# Mutating a nanobody against a ribonuclease P protein

The target was the ribonuclease P protein component from a Flavobacteriaceae bacterium.

Target sequence: MIALHKLKKKSSFDNLFKLGKRFNNDHFSVITLKNNDGNSFYYAVIVSKKNIPLAVNRNKIKRRMRQAVIELYSKFDVSHSSNLFIYNSKETLEFKEIQKKISLLFKKL

Starting nanobody, numbered sequentially along the chain: QVQLVESGGGLVRPGGSLRLSCAASGSISSLYAMGWYRQAPGKQRELVARIFKDGSTGYADSVKGRFTISRDNAKNAVYLQMNSLKPEDTAVYYCNAIKLDDDIDEYWGQGTQVTVSS

Computed backbone of the complex, before any changes:
């Protein structure tokens, strides 16, 4: 099972926005970049102030997204890669719907 | 909040050229990155070209050597010069901007149609 790590390096974010492939559904996007030299599944989650103005709600959504990624990455045959999950809804979605919508993005990875 | 307006799309024959423009409503010099995506019917929106705050650029393999991204901070505009156009370049082209503070905000234009056809 490939190791799971949070994406932290600025250069990794730069490469994602420079070279990454994008998949979308109604409420989420993922930008993904395969890393032939990597040894892990790296991830970050983003919830913008533009979509979700209150910080307490952004933090709640971020926690739910992180938990969904943690559960789902072990259920799919994922590559060594960097992955940026973006919340595109103005609603504060419940965990069940977040997990469902992120699982659809995992099918594209 | 950043507003983006694309222009310069149109119909062109294979081998022709087009220049897309993206005008921003605010200063682009502080934005983390700007770029162009494209979307053909029934397909995912794909990155075409990106330009970063420091001037570095990136291109999709399918357009390298044919497309050039540039920006003019004084005019708050980003451009995509598209040369040697092919039918597979047919798509709606969207300008994209990324503001990076404590959070990441993405901004999108409404798109401009590019059609490459005999």

All structures and outcomes described here came from computer predictions, and none was measured in an experiment.

Trial 1. The mutation F52T replaced a phenylalanine in the nanobody's CDR2 loop that rested against target residues D14, F17 and K18. Predicted binding was far weaker, so the starting sequence remained the working design. The variant could not be placed reliably on the target. A small, polar threonine probably could not cover the surface that the ring had occupied.

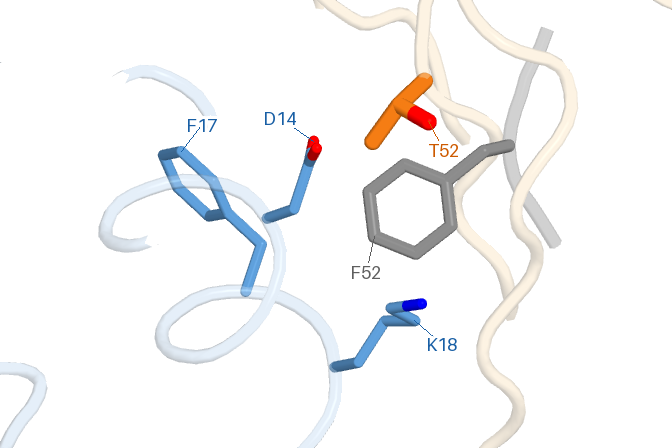
F52T beside target D14, F17 and K18, with the old side chain in gray, the new one in orange and target residues in blue. Here and below, any dashes link polar atoms that lie close in one sampled model; the text follows the consensus of the predictions, so the two can differ.

Trial 2. R50M exchanged a CDR2 arginine, which hydrogen-bonded to the backbone of target F17, for methionine. This variant was predicted to bind better and became the working design. M50 only grazed F17, but the CDR3 loop gained contacts: the D102 backbone bonded to target K62, D103 met target R58, and I104 paired backbones with target V47. Framework residues Q44 and W108 lost their contacts with target N24 and R22, respectively. The benefit may have come from this wider shift.

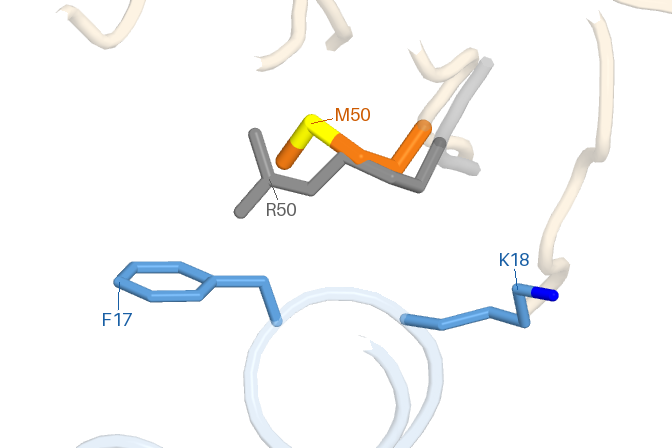
R50M with target residues F17 and K18.

Trial 3. Y59N altered a CDR2 tyrosine that just brushed target K18. The mutation was predicted to be tolerated, leaving binding about the same, and it was not kept. N59 made no consistent contact with the target, suggesting that this peripheral position contributed little with either side chain.

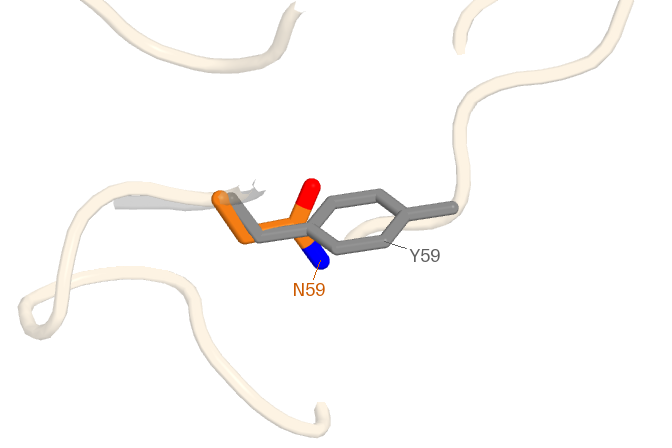
Y59N, with no target residue near enough to be drawn.

Trial 4. M50R restored the CDR2 arginine, while L100M changed a CDR3 leucine. Both outgoing residues lightly touched target F17, and L100 also skimmed target I46. The pair outperformed the working design in silico and was carried forward. R50 regained its bond to the F17 backbone, binder Y107 settled against target K50, and the CDR3 gains of trial 2 disappeared. Only L100M now distinguished this design from the start, which pointed to it as the useful change. A flexible methionine may have fitted better, though its faint contact with F17 explained little.

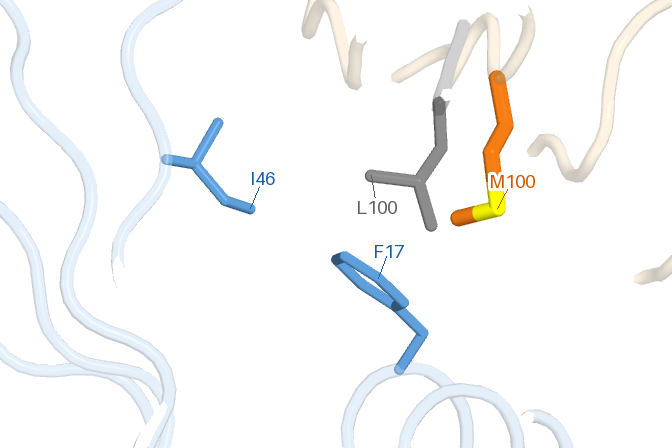
L100M with target residues F17 and I46.

Trial 5. Two CDR3 mutations, D105W and Y107F, replaced an aspartate that hydrogen-bonded to target S48 and a tyrosine that lay against target K50. Together they were predicted to diminish binding greatly. W105 leaned on target K49, F107 hardly reached K50, and binder E106 lost its backbone hydrogen bond to K50. This lysine-rich stretch probably suited polar and acidic partners, although the effects of the two mutations could not be separated.

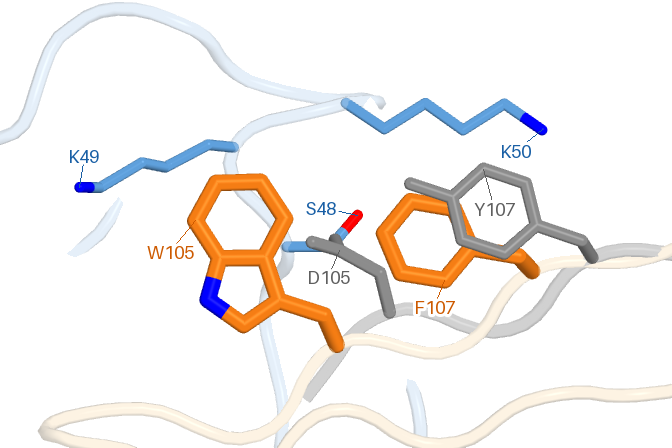
D105W and Y107F with target residues S48, K49 and K50.

Trial 6. D102A was combined with D105W, replacing one CDR3 aspartate that grazed target K49 and another that bonded to target S48. The variant was predicted to bind far worse and was dropped. No dependable arrangement of the complex emerged. Losing two negative charges near target lysines was a plausible cause. D105W was common to this trial and the previous one, which made it a suspect, but it was not tested alone.

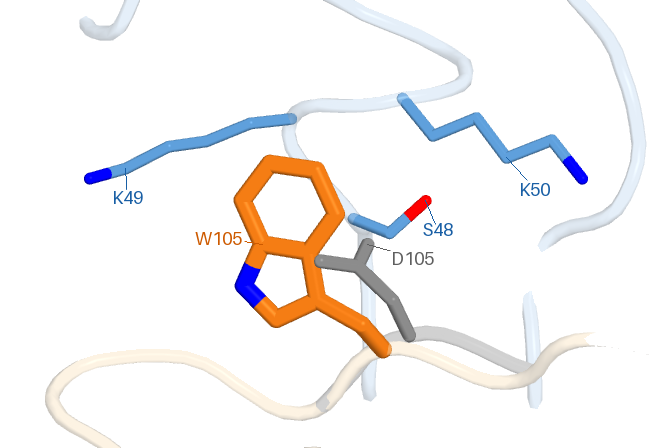
D105W with target residues S48, K49 and K50.

Trial 7. M100Y put a tyrosine in place of the CDR3 methionine that lightly touched target F17. It underperformed in silico, so the methionine stayed. Y100 made only a glancing contact with target F13. Because methionine had also been preferred to leucine, the site may have favored a slender, unbranched side chain, though such faint contacts offered little evidence.

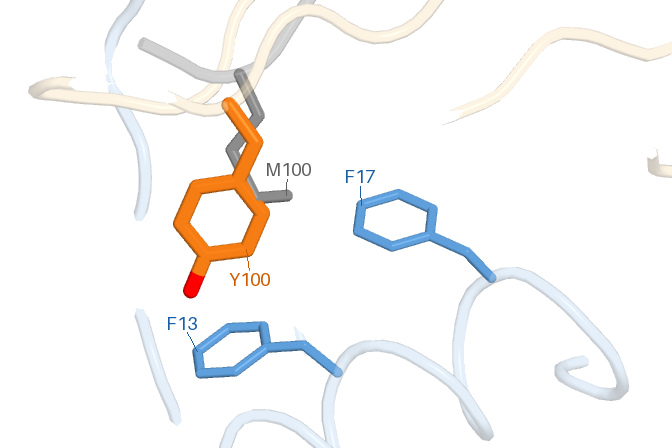
M100Y with target residues F13 and F17.

Trial 8. Y32K changed a CDR1 tyrosine that hydrogen-bonded to both the side chain and the backbone of target D14 while pressing against D14 and F17. The mutation was predicted to be severely damaging. The variant had no reliable position on the target. Although lysine could in principle pair with the aspartate, it probably could not reproduce the combination of a flat ring and a precisely placed hydroxyl.

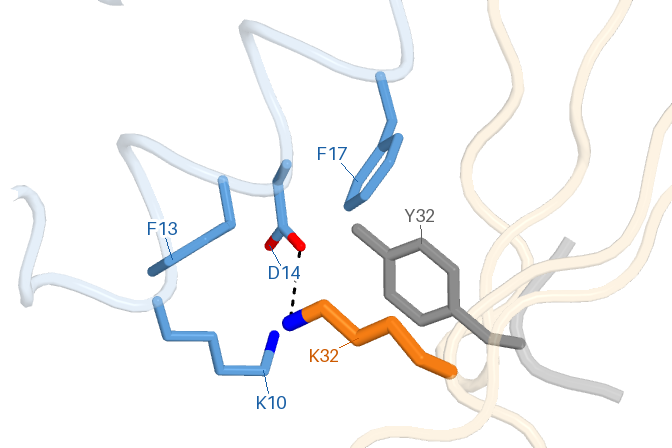
Y32K with target residues K10, F13, D14 and F17.

Trial 9. Y32F removed the hydroxyl from the tyrosine bonded to target D14. Alongside it, E106I replaced a CDR3 glutamate that formed a salt bridge with target R22 and bonded through its backbone to target K50. Predicted binding was much weaker, and the complex could not be modelled with confidence. Neither new side chain could make the polar interactions of the old one, so either mutation, or both, could have been responsible.

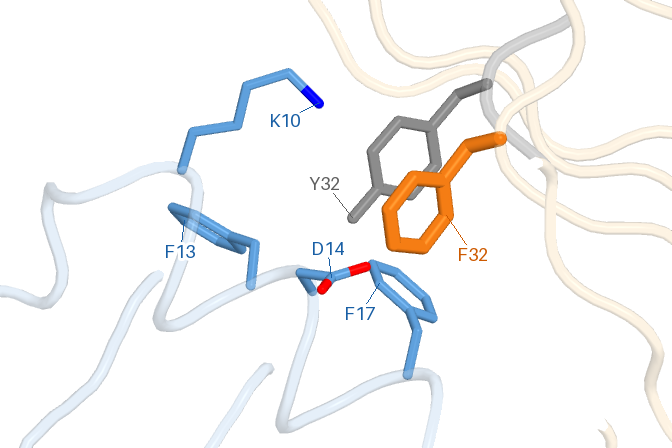
Y32F with target residues K10, F13, D14 and F17.

Trial 10. I104L swapped a CDR3 isoleucine, nestled against target I46, for its isomer leucine. The variant was predicted to bind worse and was not kept. L104 touched both F17 and I46 on the target, and binder D105 gained a contact with target K49, so the contacts did not explain the result. Isoleucine's branching close to the backbone may have suited the shape of the loop better.

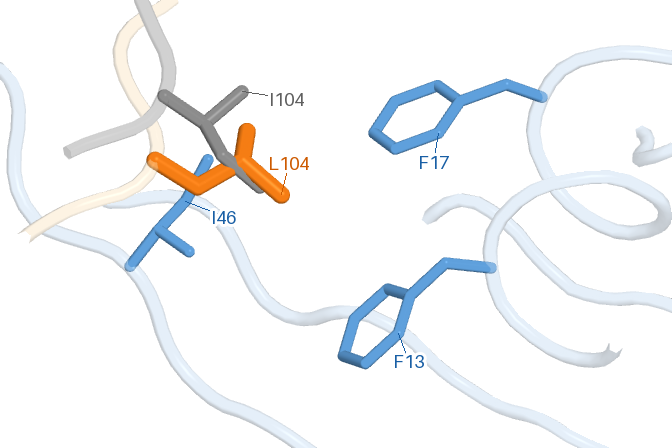
I104L with target residues F13, F17 and I46.

Trial 11. Y32K and F52K turned two aromatic binder residues into lysines. Y32 had bonded to target D14, both rings had lain against D14 and F17, and F52 had also reached target K18. This variant underperformed by a wide margin in silico and yielded no trustworthy complex. Y32K alone had already done the same, so the share of F52K was unclear, although a positive charge beside K18 seemed unlikely to help.

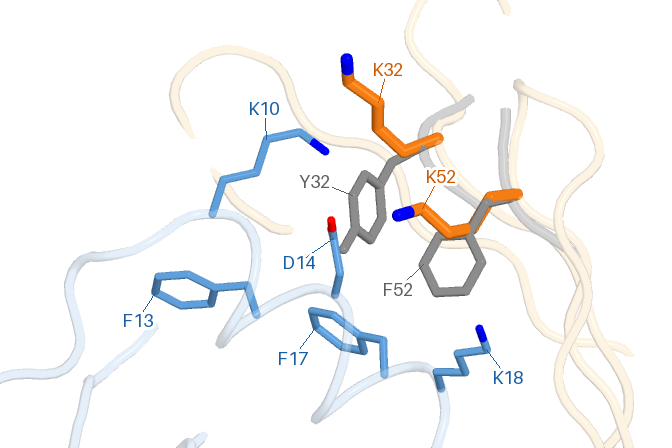
F52K and Y32K, laid onto the working design's pose, with target residues K10, F13, D14, F17 and K18.

Trial 12. E106R reversed the charge of the CDR3 glutamate that paired with target R22 and made a backbone hydrogen bond to target K50. It was predicted to diminish binding sharply. The modelled placement was too uncertain to reveal new contacts. The likely cause was that an attraction to R22 had become a repulsion between two arginines.

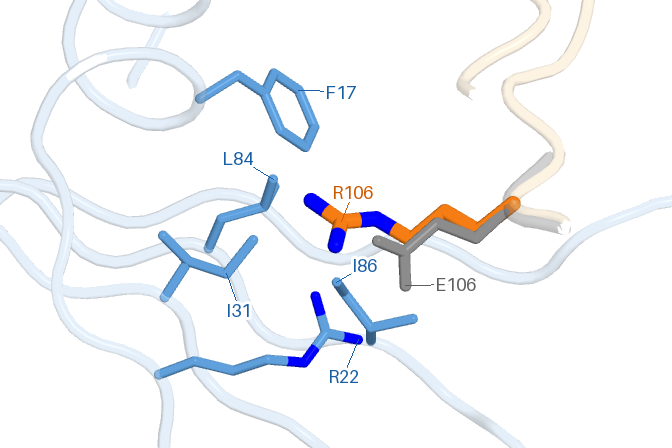
E106R, laid onto the working design's pose, with target residues F17, R22, I31, L84 and I86.

Trial 13. E106L replaced the same glutamate, the partner of target R22, with an uncharged leucine. Predicted binding was again far weaker. L106 found a hydrophobic neighbor in target I86, but the salt bridge and backbone bond were gone, binder F52 lost target F17, and binder Y107 lost target K50. Together with the isoleucine and arginine variants, this suggested that the position needed its negative charge and that a greasy contact was no substitute.

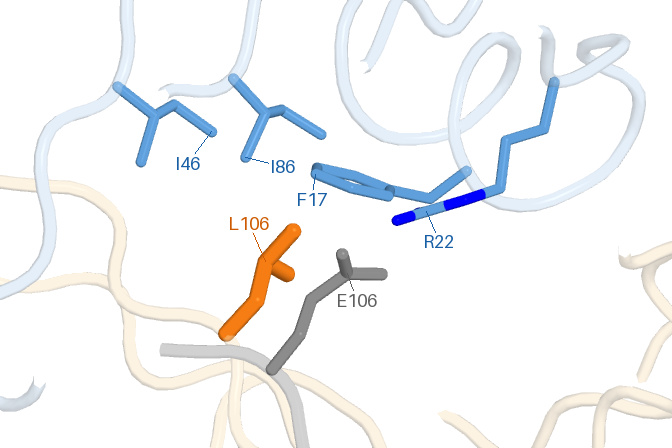
E106L with target residues F17, R22, I46 and I86.

Trial 14. R50S shortened the CDR2 residue bonded to the backbone of target F17, and Y107F took the hydroxyl from the CDR3 tyrosine resting on target K50. The pair was predicted to be damaging and was set aside. S50 only skimmed target F17 and K18, and F107 scarcely met K50. Framework residues Y37 and Q44 also came away from target R22 and F23, respectively. Serine may have been too short to fill its site, but neither mutation was isolated.

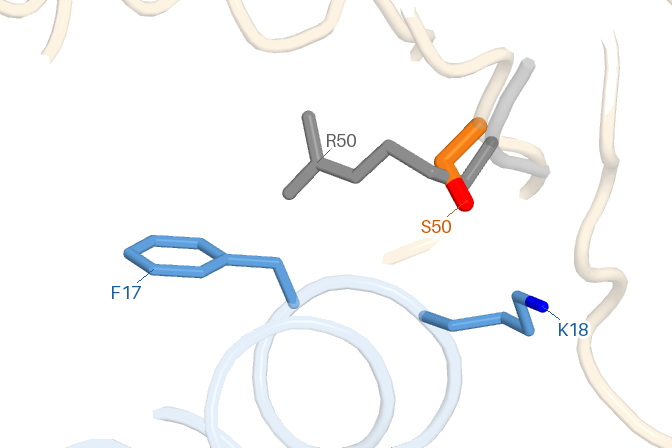
R50S with target residues F17 and K18.

Trial 15. Y32M substituted methionine for the CDR1 tyrosine that bonded to target D14 and lay against F17. The variant was predicted to bind much worse, and no convincing complex was found. Methionine offered hydrophobic bulk but had neither a ring nor a hydroxyl, which suggested that bulk alone was not enough here.

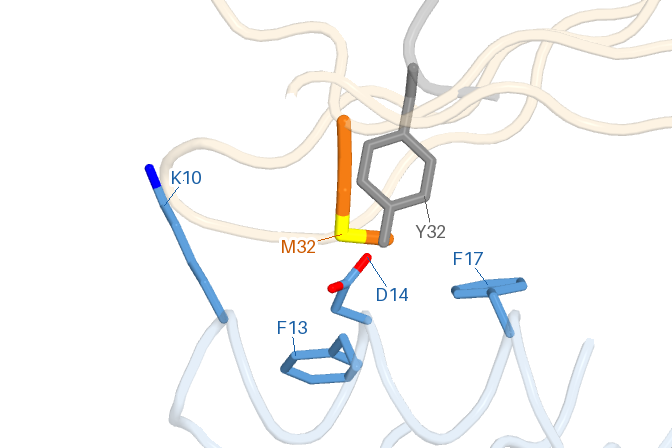
Y32M with target residues K10, F13, D14 and F17.

Trial 16. Y32T changed the same partner of target D14 and F17, while G58L added a side chain to a CDR2 glycine in marginal contact with target K18. In silico, the pair underperformed heavily, and its position on the target was unresolved. Threonine had a hydroxyl but probably lacked the reach to use it as tyrosine had. That fitted the other variants at position 32, though G58L might also have contributed.

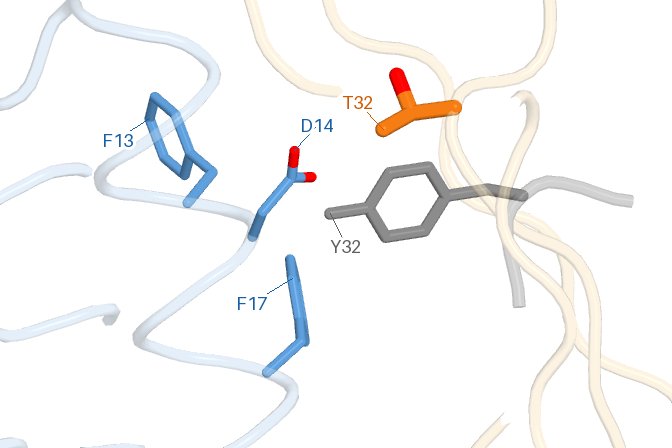
Y32T with target residues F13, D14 and F17.

Trial 17. R50M and F52L changed two CDR2 residues in the working design, still the one from trial 4. R50 had bonded to the backbone of target F17, and F52 had covered target D14, F17 and K18. The pair was predicted to boost binding and was kept. M50 now sat against F17, while L52 retained D14 and K18. Binder L47 reached target L19 and binder S56 hydrogen-bonded to K18, although binder D54 came close to the like-charged D14. Binder Q44 and Y107 lost target F23 and K50, respectively. Leucine probably preserved nonpolar coverage that threonine and lysine could not, with methionine taking over at F17. R50M had helped in trial 2, but F52L was never tested alone, so its own contribution remained unknown.

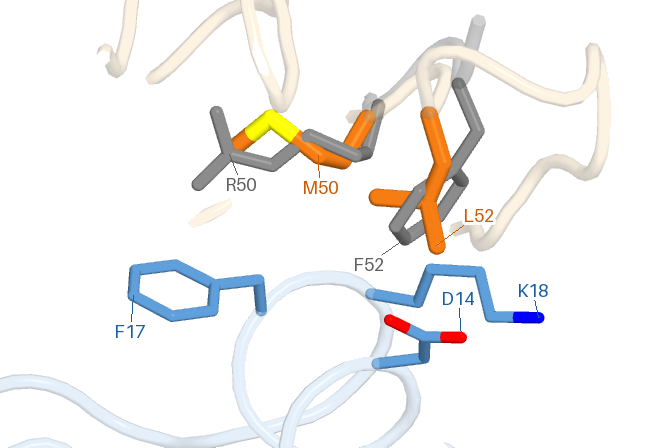
F52L and R50M with target residues D14, F17 and K18.

The best design overall came from trial 17 and carried R50M, F52L and L100M. It was predicted to bind far better than the starting nanobody, and its interface was modelled with confidence.

Final sequence: QVQLVESGGGLVRPGGSLRLSCAASGSISSLYAMGWYRQAPGKQRELVAMILKDGSTGYADSVKGRFTISRDNAKNAVYLQMNSLKPEDTAVYYCNAIKMDDDIDEYWGQGTQVTVSS

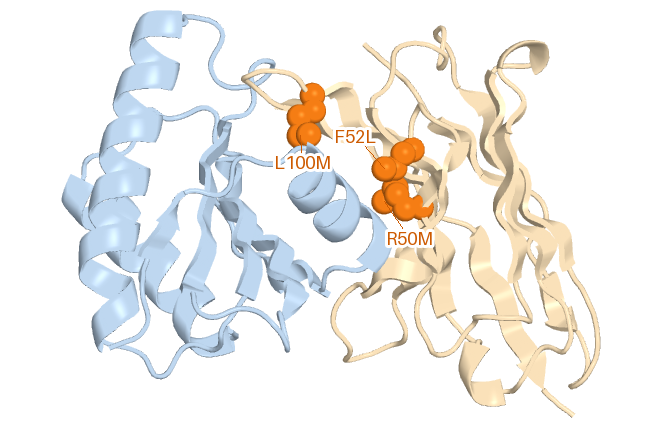
The whole final complex, with the target in pale blue, the binder in pale orange and the side chains that differ from the start as orange spheres.

The predictions favored a binder that surrounded target F17 and I46 with hydrophobic side chains. In the final design, binder Y32, M50, I98, M100 and I104 all met F17, with M100 and I104 also reaching I46. Shape appeared to matter, since methionine was preferred to leucine or tyrosine at position 100, and isoleucine to leucine at 104. Next to this cluster, target D14 and K18 were best matched by a sizeable nonpolar residue at binder position 52, either phenylalanine or leucine accompanied by M50.

Around that core, the predictions favored specific polar partners: tyrosine at binder position 32 for target D14, and glutamate at 106 for target R22. An acidic CDR3 complemented the target's basic surface, with binder D103 forming salt bridges to R58 and K62, binder D105 bonding to the backbone of K49 and K50, and binder I104 pairing backbones with V47 and K49. D103 was never mutated, so its role rested on the modelled structure alone. The changes to avoid, judging by the largest predicted losses, were replacing binder Y32 or E106, putting a small polar or charged residue at 52, and combinations that traded D105 for a bulky tryptophan.